Designing a nanobody against a Clan AA aspartic protease

The starting design is a nanobody whose three binding loops, CDR1 to CDR3, sit across a strand and a short helix of the Clan AA aspartic protease from Candidatus Melainabacteria bacterium. Every structure and binding outcome here comes from computation, not measurement.

Target: MVAYSEEGSASLTEREKQNRSVRGRIDESGKVLLPIILVASDGLEIEVEALINLQFGGAMVIPEDLTSPLGWRCLGARRVQAGSEVVRMNHYIGMMSLGGELKNVVVLGGAKTHPVLGQRLMSGRKLTVDFQNGIVILE

Starting nanobody: QVQLVESGGGLVRTGGSLRLSCAASGSGVRILMTKWYRQAPGLQREWIATIYINGKVEYASSVEGRFTGSRENEETVYLYLNNLEPEDTAVYYCEVTLVRTLDDYWGQGTQVTVSS

Residues are numbered sequentially along each chain, without an antibody scheme. In CDR1, L32 rests against target I46 and L66, while M33 and K35 meet target D65, the latter through a salt bridge. In CDR2, Y52 and N54 lie on the target helix near P69. CDR3 runs along the target strand, where its R100 forms backbone hydrogen bonds with target E47 and E49.

Problem: What does the replacement V99A do in CDR3?

Solution: The variant is predicted to bind better and becomes the running best. Valine lies against target I46 and E47, whereas alanine only grazes E47. Less contact does not itself explain a gain, but a smaller side chain may let the loop settle more easily.

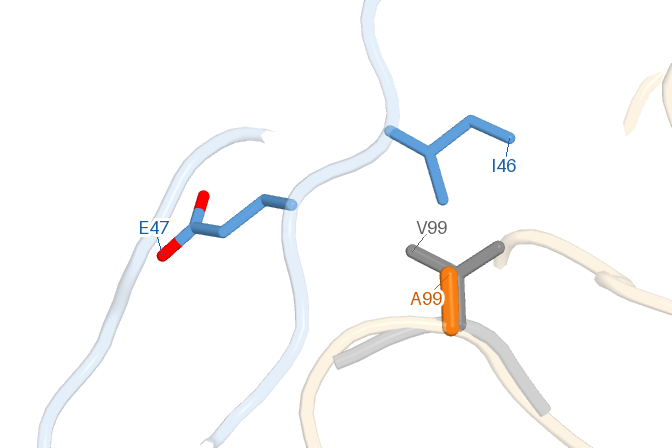
V99A beside target I46 and E47, with the old side chain gray, the new one orange and target residues blue. Here and below, any dashes link polar atoms that lie close in one sampled model; the description keeps to bonds found in a majority of the models.

Problem: How does Y52W fare in CDR2?

Solution: Predicted binding is about the same, so Y52 stays. The larger ring meets the same target residues, S68 and P69.

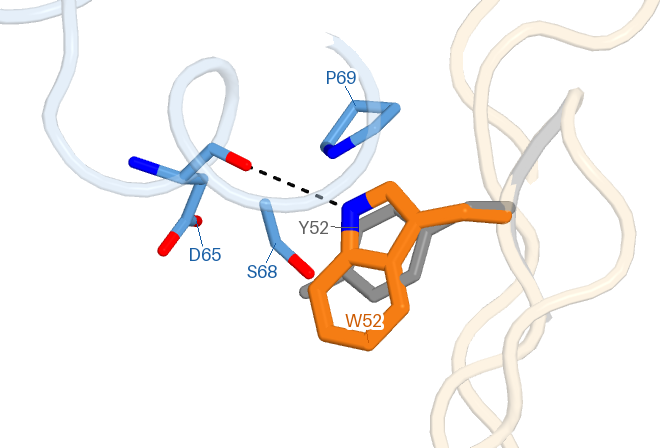
Y52W beside target D65, S68 and P69.

Problem: What follows from L32I + I53L, in CDR1 and CDR2?

Solution: This is a far poorer predicted binder, and both replacements are dropped. Beforehand, L32 contacts target I46 and L66, and I53 brushes target L44, I46 and P69. Afterward, the model cannot place the nanobody reliably. Only side-chain branching changes, which suggests that shape matters, but either replacement could be responsible.

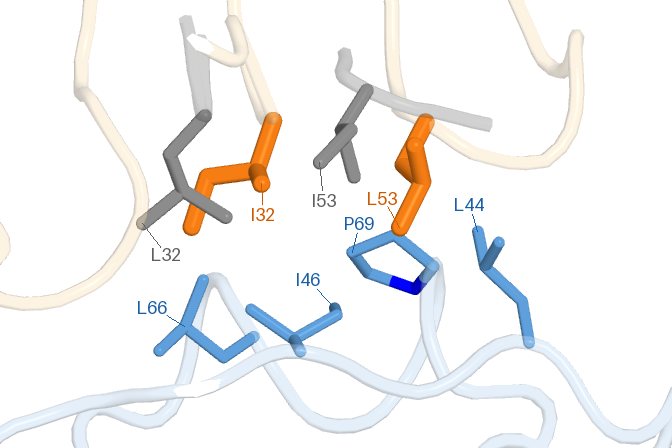
L32I + I53L beside target L44, I46, L66 and P69.

Problem: What is the effect of N54H in CDR2?

Solution: By the model, the variant is much less likely to bind, so N54 stays. Asparagine rests on target P69 and hydrogen bonds to its backbone. Histidine gives no dependable complex, perhaps because its bulkier ring cannot reproduce that geometry.

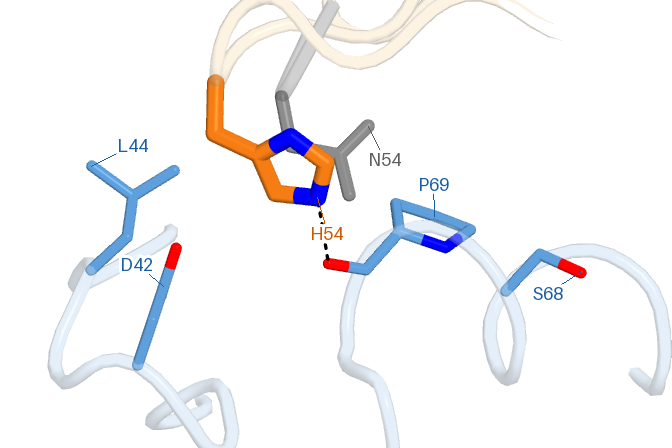
N54H beside target D42, L44, S68 and P69.

Problem: What happens with T101N in CDR3?

Solution: It is predicted to bind far worse and is set aside. In the running best, T101 only skims target E49 and H114, yet with asparagine the nanobody's placement becomes uncertain. Such light contacts do not explain the loss.

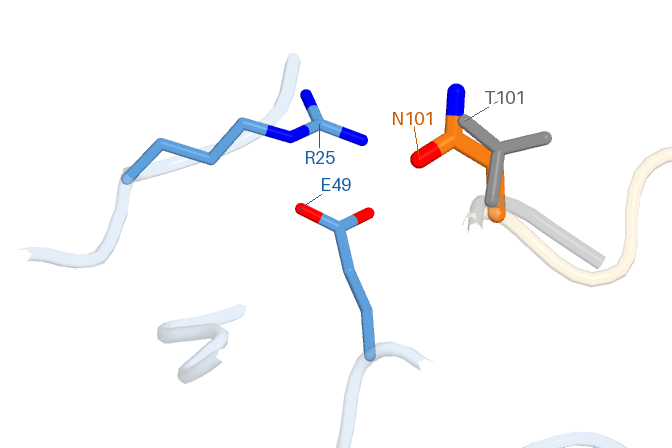
T101N beside target R25 and E49.

Problem: How does A99S compare with the running best?

Solution: Serine makes a much poorer predicted binder, so A99 remains. Alanine lightly touches target E47, while serine yields no convincing arrangement. The added hydroxyl may be costly to bury without a hydrogen-bond partner.

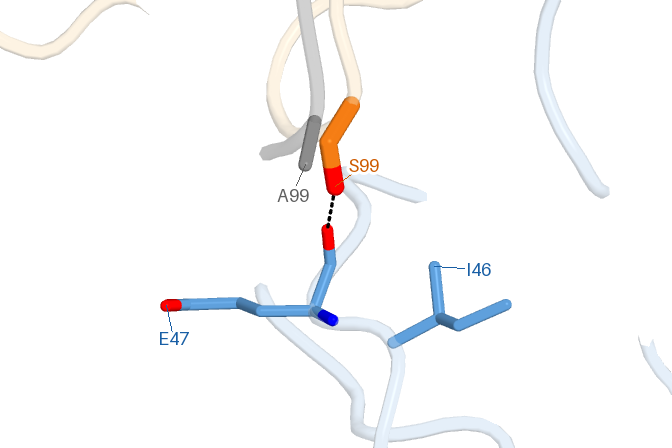
A99S beside target I46 and E47.

Problem: What does Y52F change?

Solution: The variant is about as likely to bind, by the model, and the running best stands. Phenylalanine keeps the contacts with target S68 and P69, and binder E58 gains a hydrogen bond to that serine. The tyrosine hydroxyl appears dispensable.

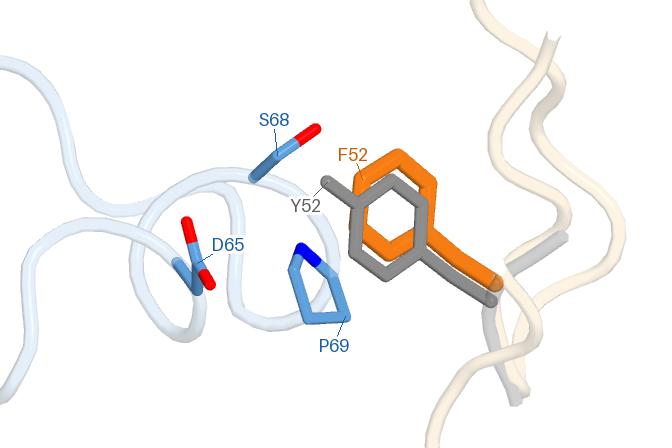
Y52F beside target D65, S68 and P69.

Problem: What comes of A99Y?

Solution: Predicted binding is far worse, and A99 again stays. Its faint contact with target E47 gives way to an uncertain complex. Tyrosine may crowd the strand; taken with valine and serine, it suggests a preference for a small, nonpolar residue.

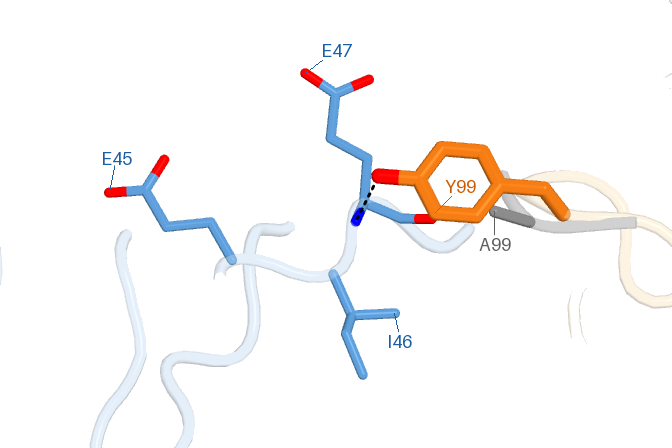
A99Y beside target E45, I46 and E47.

Problem: How does Y52W + I53F fare in CDR2?

Solution: The pair gives a better predicted binder and becomes the running best. Where I53 only brushes target L44, I46 and P69, F53 lies against all three. Position 52 shifts from target S68 and P69 to D65, L66 and P69. Binder R30 and A99 gain contact with target I46, while binder L32 leaves target L66.

Since Y52W alone changes little, the gain probably comes from phenylalanine covering this hydrophobic patch, or from the two rings acting together.

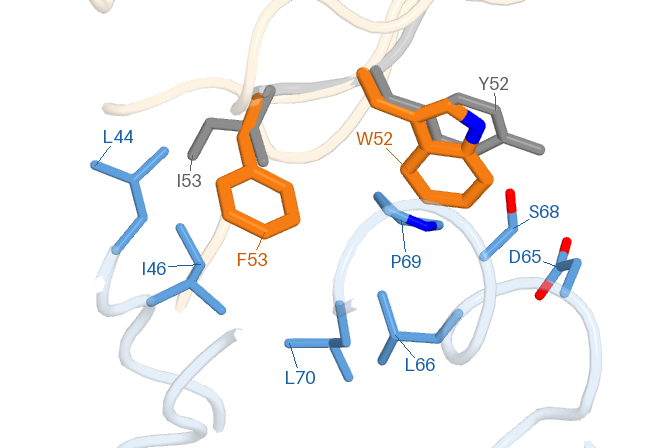
Y52W + I53F beside target L44, I46, D65, L66 and P69.

Problem: What follows from R30N + W52F, in CDR1 and CDR2?

Solution: The variant is predicted to bind worse and is not kept. R30 lies on target I46 and hydrogen bonds to the backbone of target E45, whereas the shorter asparagine hardly reaches I46. F52 keeps target P69 but loses D65 and L66. Meanwhile, binder L32 trades target I46 for L66, and F53 gains target L70. Both replacements shed contacts, so neither can be singled out.

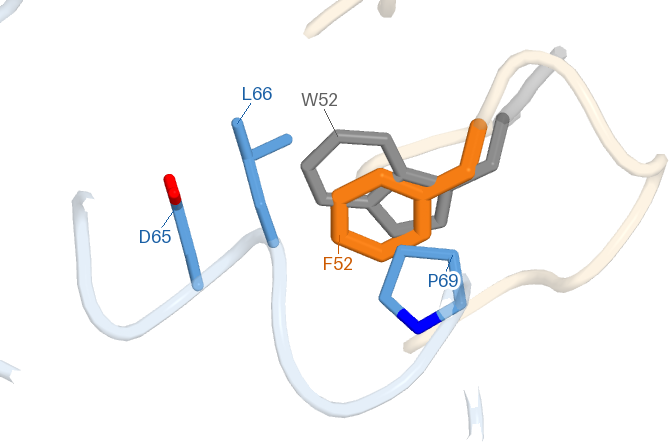
W52F beside target D65, L66 and P69.

Problem: What is the effect of D104S in CDR3?

Solution: The model finds this variant more likely to bind, and it becomes the running best. Neither residue makes lasting contact with the target, so contacts do not explain the gain. Removing a negative charge might ease repulsion from the target's acidic strand.

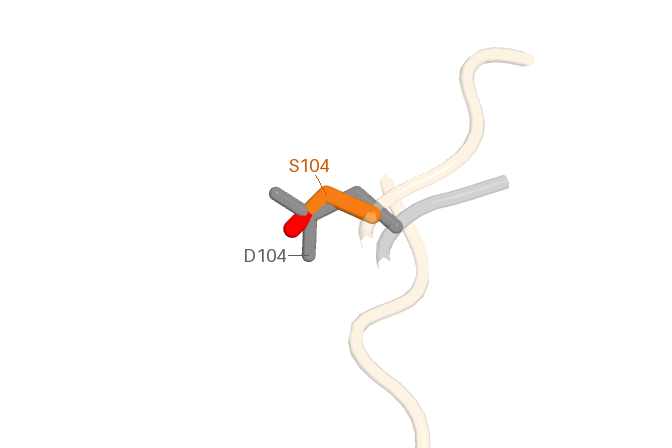
D104S, with no target residue close enough to be drawn.

Problem: What happens with V57T + L102F, in CDR2 and CDR3?

Solution: The result is a poorer predicted binder, and neither replacement carries forward. Position 57 has no persistent target contact either way. F102 keeps leucine's contacts with target V48, T113 and H114 and adds P115, but binder K56 loses a hydrogen bond to target S68. That loss may matter, though the two replacements' effects cannot be separated.

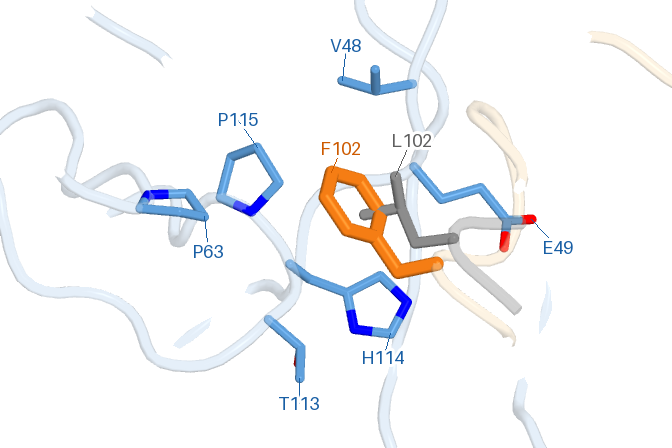
L102F beside target V48, T113, H114 and P115.

Problem: What does F53A do?

Solution: It is predicted to bind much worse, so F53 stays. The ring covers target L44, I46 and P69, and without it the model finds no reliable fit. Alanine is probably too short to span the patch.

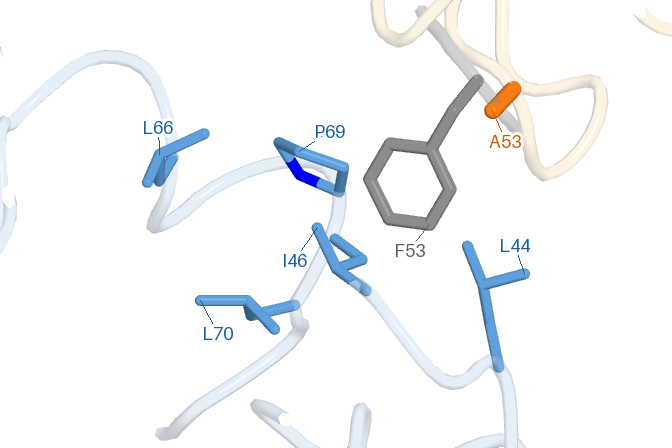
F53A beside target L44, I46 and P69.

Problem: How does F53M compare with the running best?

Solution: Methionine is also dropped, leaving the nanobody far less likely to bind, by the model. No trustworthy placement replaces the ring's contacts with target L44, I46 and P69. Hydrophobicity alone seems insufficient, as a flexible chain may not substitute for a flat ring.

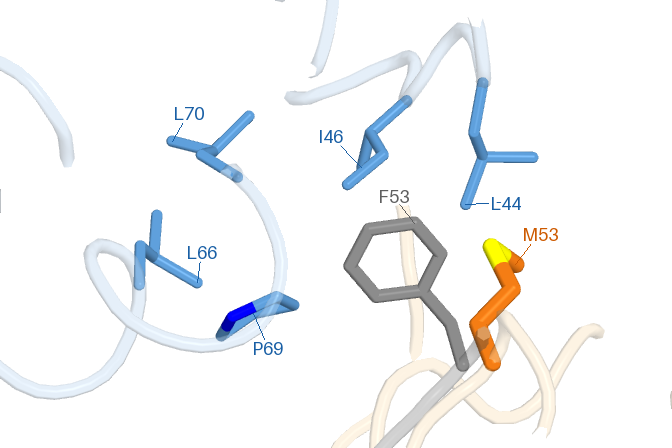
F53M beside target L44, I46 and P69.

Problem: What comes of F53Y?

Solution: This is a far poorer predicted binder, and F53 remains. Tyrosine retains the ring, yet the complex becomes uncertain. Its hydroxyl may lack room or a polar partner among target L44, I46 and P69.

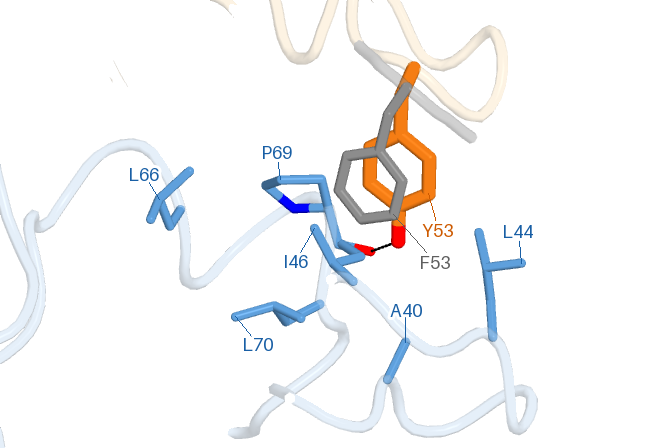
F53Y beside target A40, L44, I46 and P69.

Problem: What does R30G change in CDR1?

Solution: Predicted binding is much worse, so R30 is kept. Arginine lies against target I46, while the glycine variant cannot be placed with confidence. Glycine removes the side chain and may also loosen the loop.

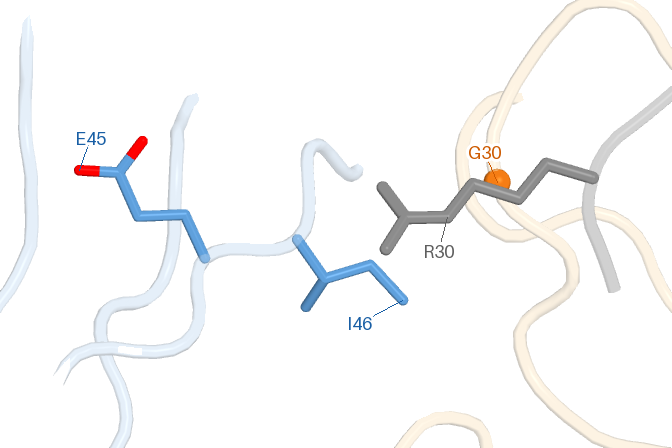
R30G beside target E45 and I46.

The overall best carries Y52W + I53F + V99A + D104S. It is predicted to bind far better than the starting design, with moderate confidence in the modelled interface.

Final nanobody: QVQLVESGGGLVRTGGSLRLSCAASGSGVRILMTKWYRQAPGLQREWIATIWFNGKVEYASSVEGRFTGSRENEETVYLYLNNLEPEDTAVYYCEVTLARTLDSYWGQGTQVTVSS

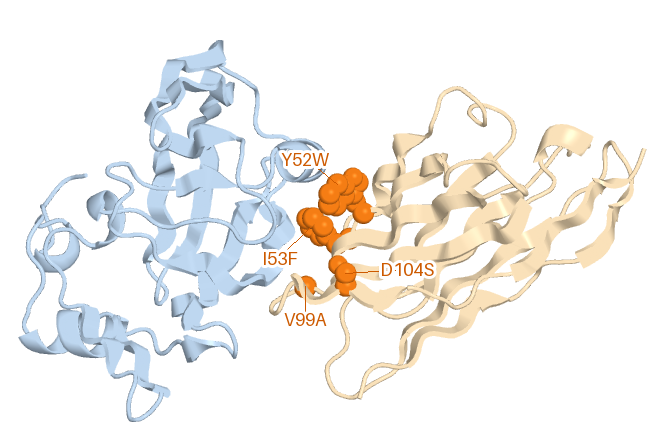
The final complex, with the target pale blue, the binder pale orange and side chains that differ from the start as orange spheres.

The predictions favor a binder that covers the target's hydrophobic L44, I46 and P69 with phenylalanine at 53, next to tryptophan at 52 on the helix. Binder N54 hydrogen bonds to the backbone of target P69, and binder K56 and E58 do so to target S68. A long arginine at 30 and a small, nonpolar alanine at 99 both meet target I46. Binder R100 pairs its backbone with target E47 and E49, while L102 rests on target V48, T113 and H114. Away from the contacts, serine is favored over aspartate at 104.

The predictions argue against alanine, methionine or tyrosine at 53, serine or tyrosine at 99, histidine at 54, asparagine at 101 and glycine at 30. L32I + I53L, R30N + W52F and V57T + L102F are disfavored as pairs. Around target I46 especially, the model appears to favor closely fitted nonpolar surfaces, where even one added hydroxyl is costly.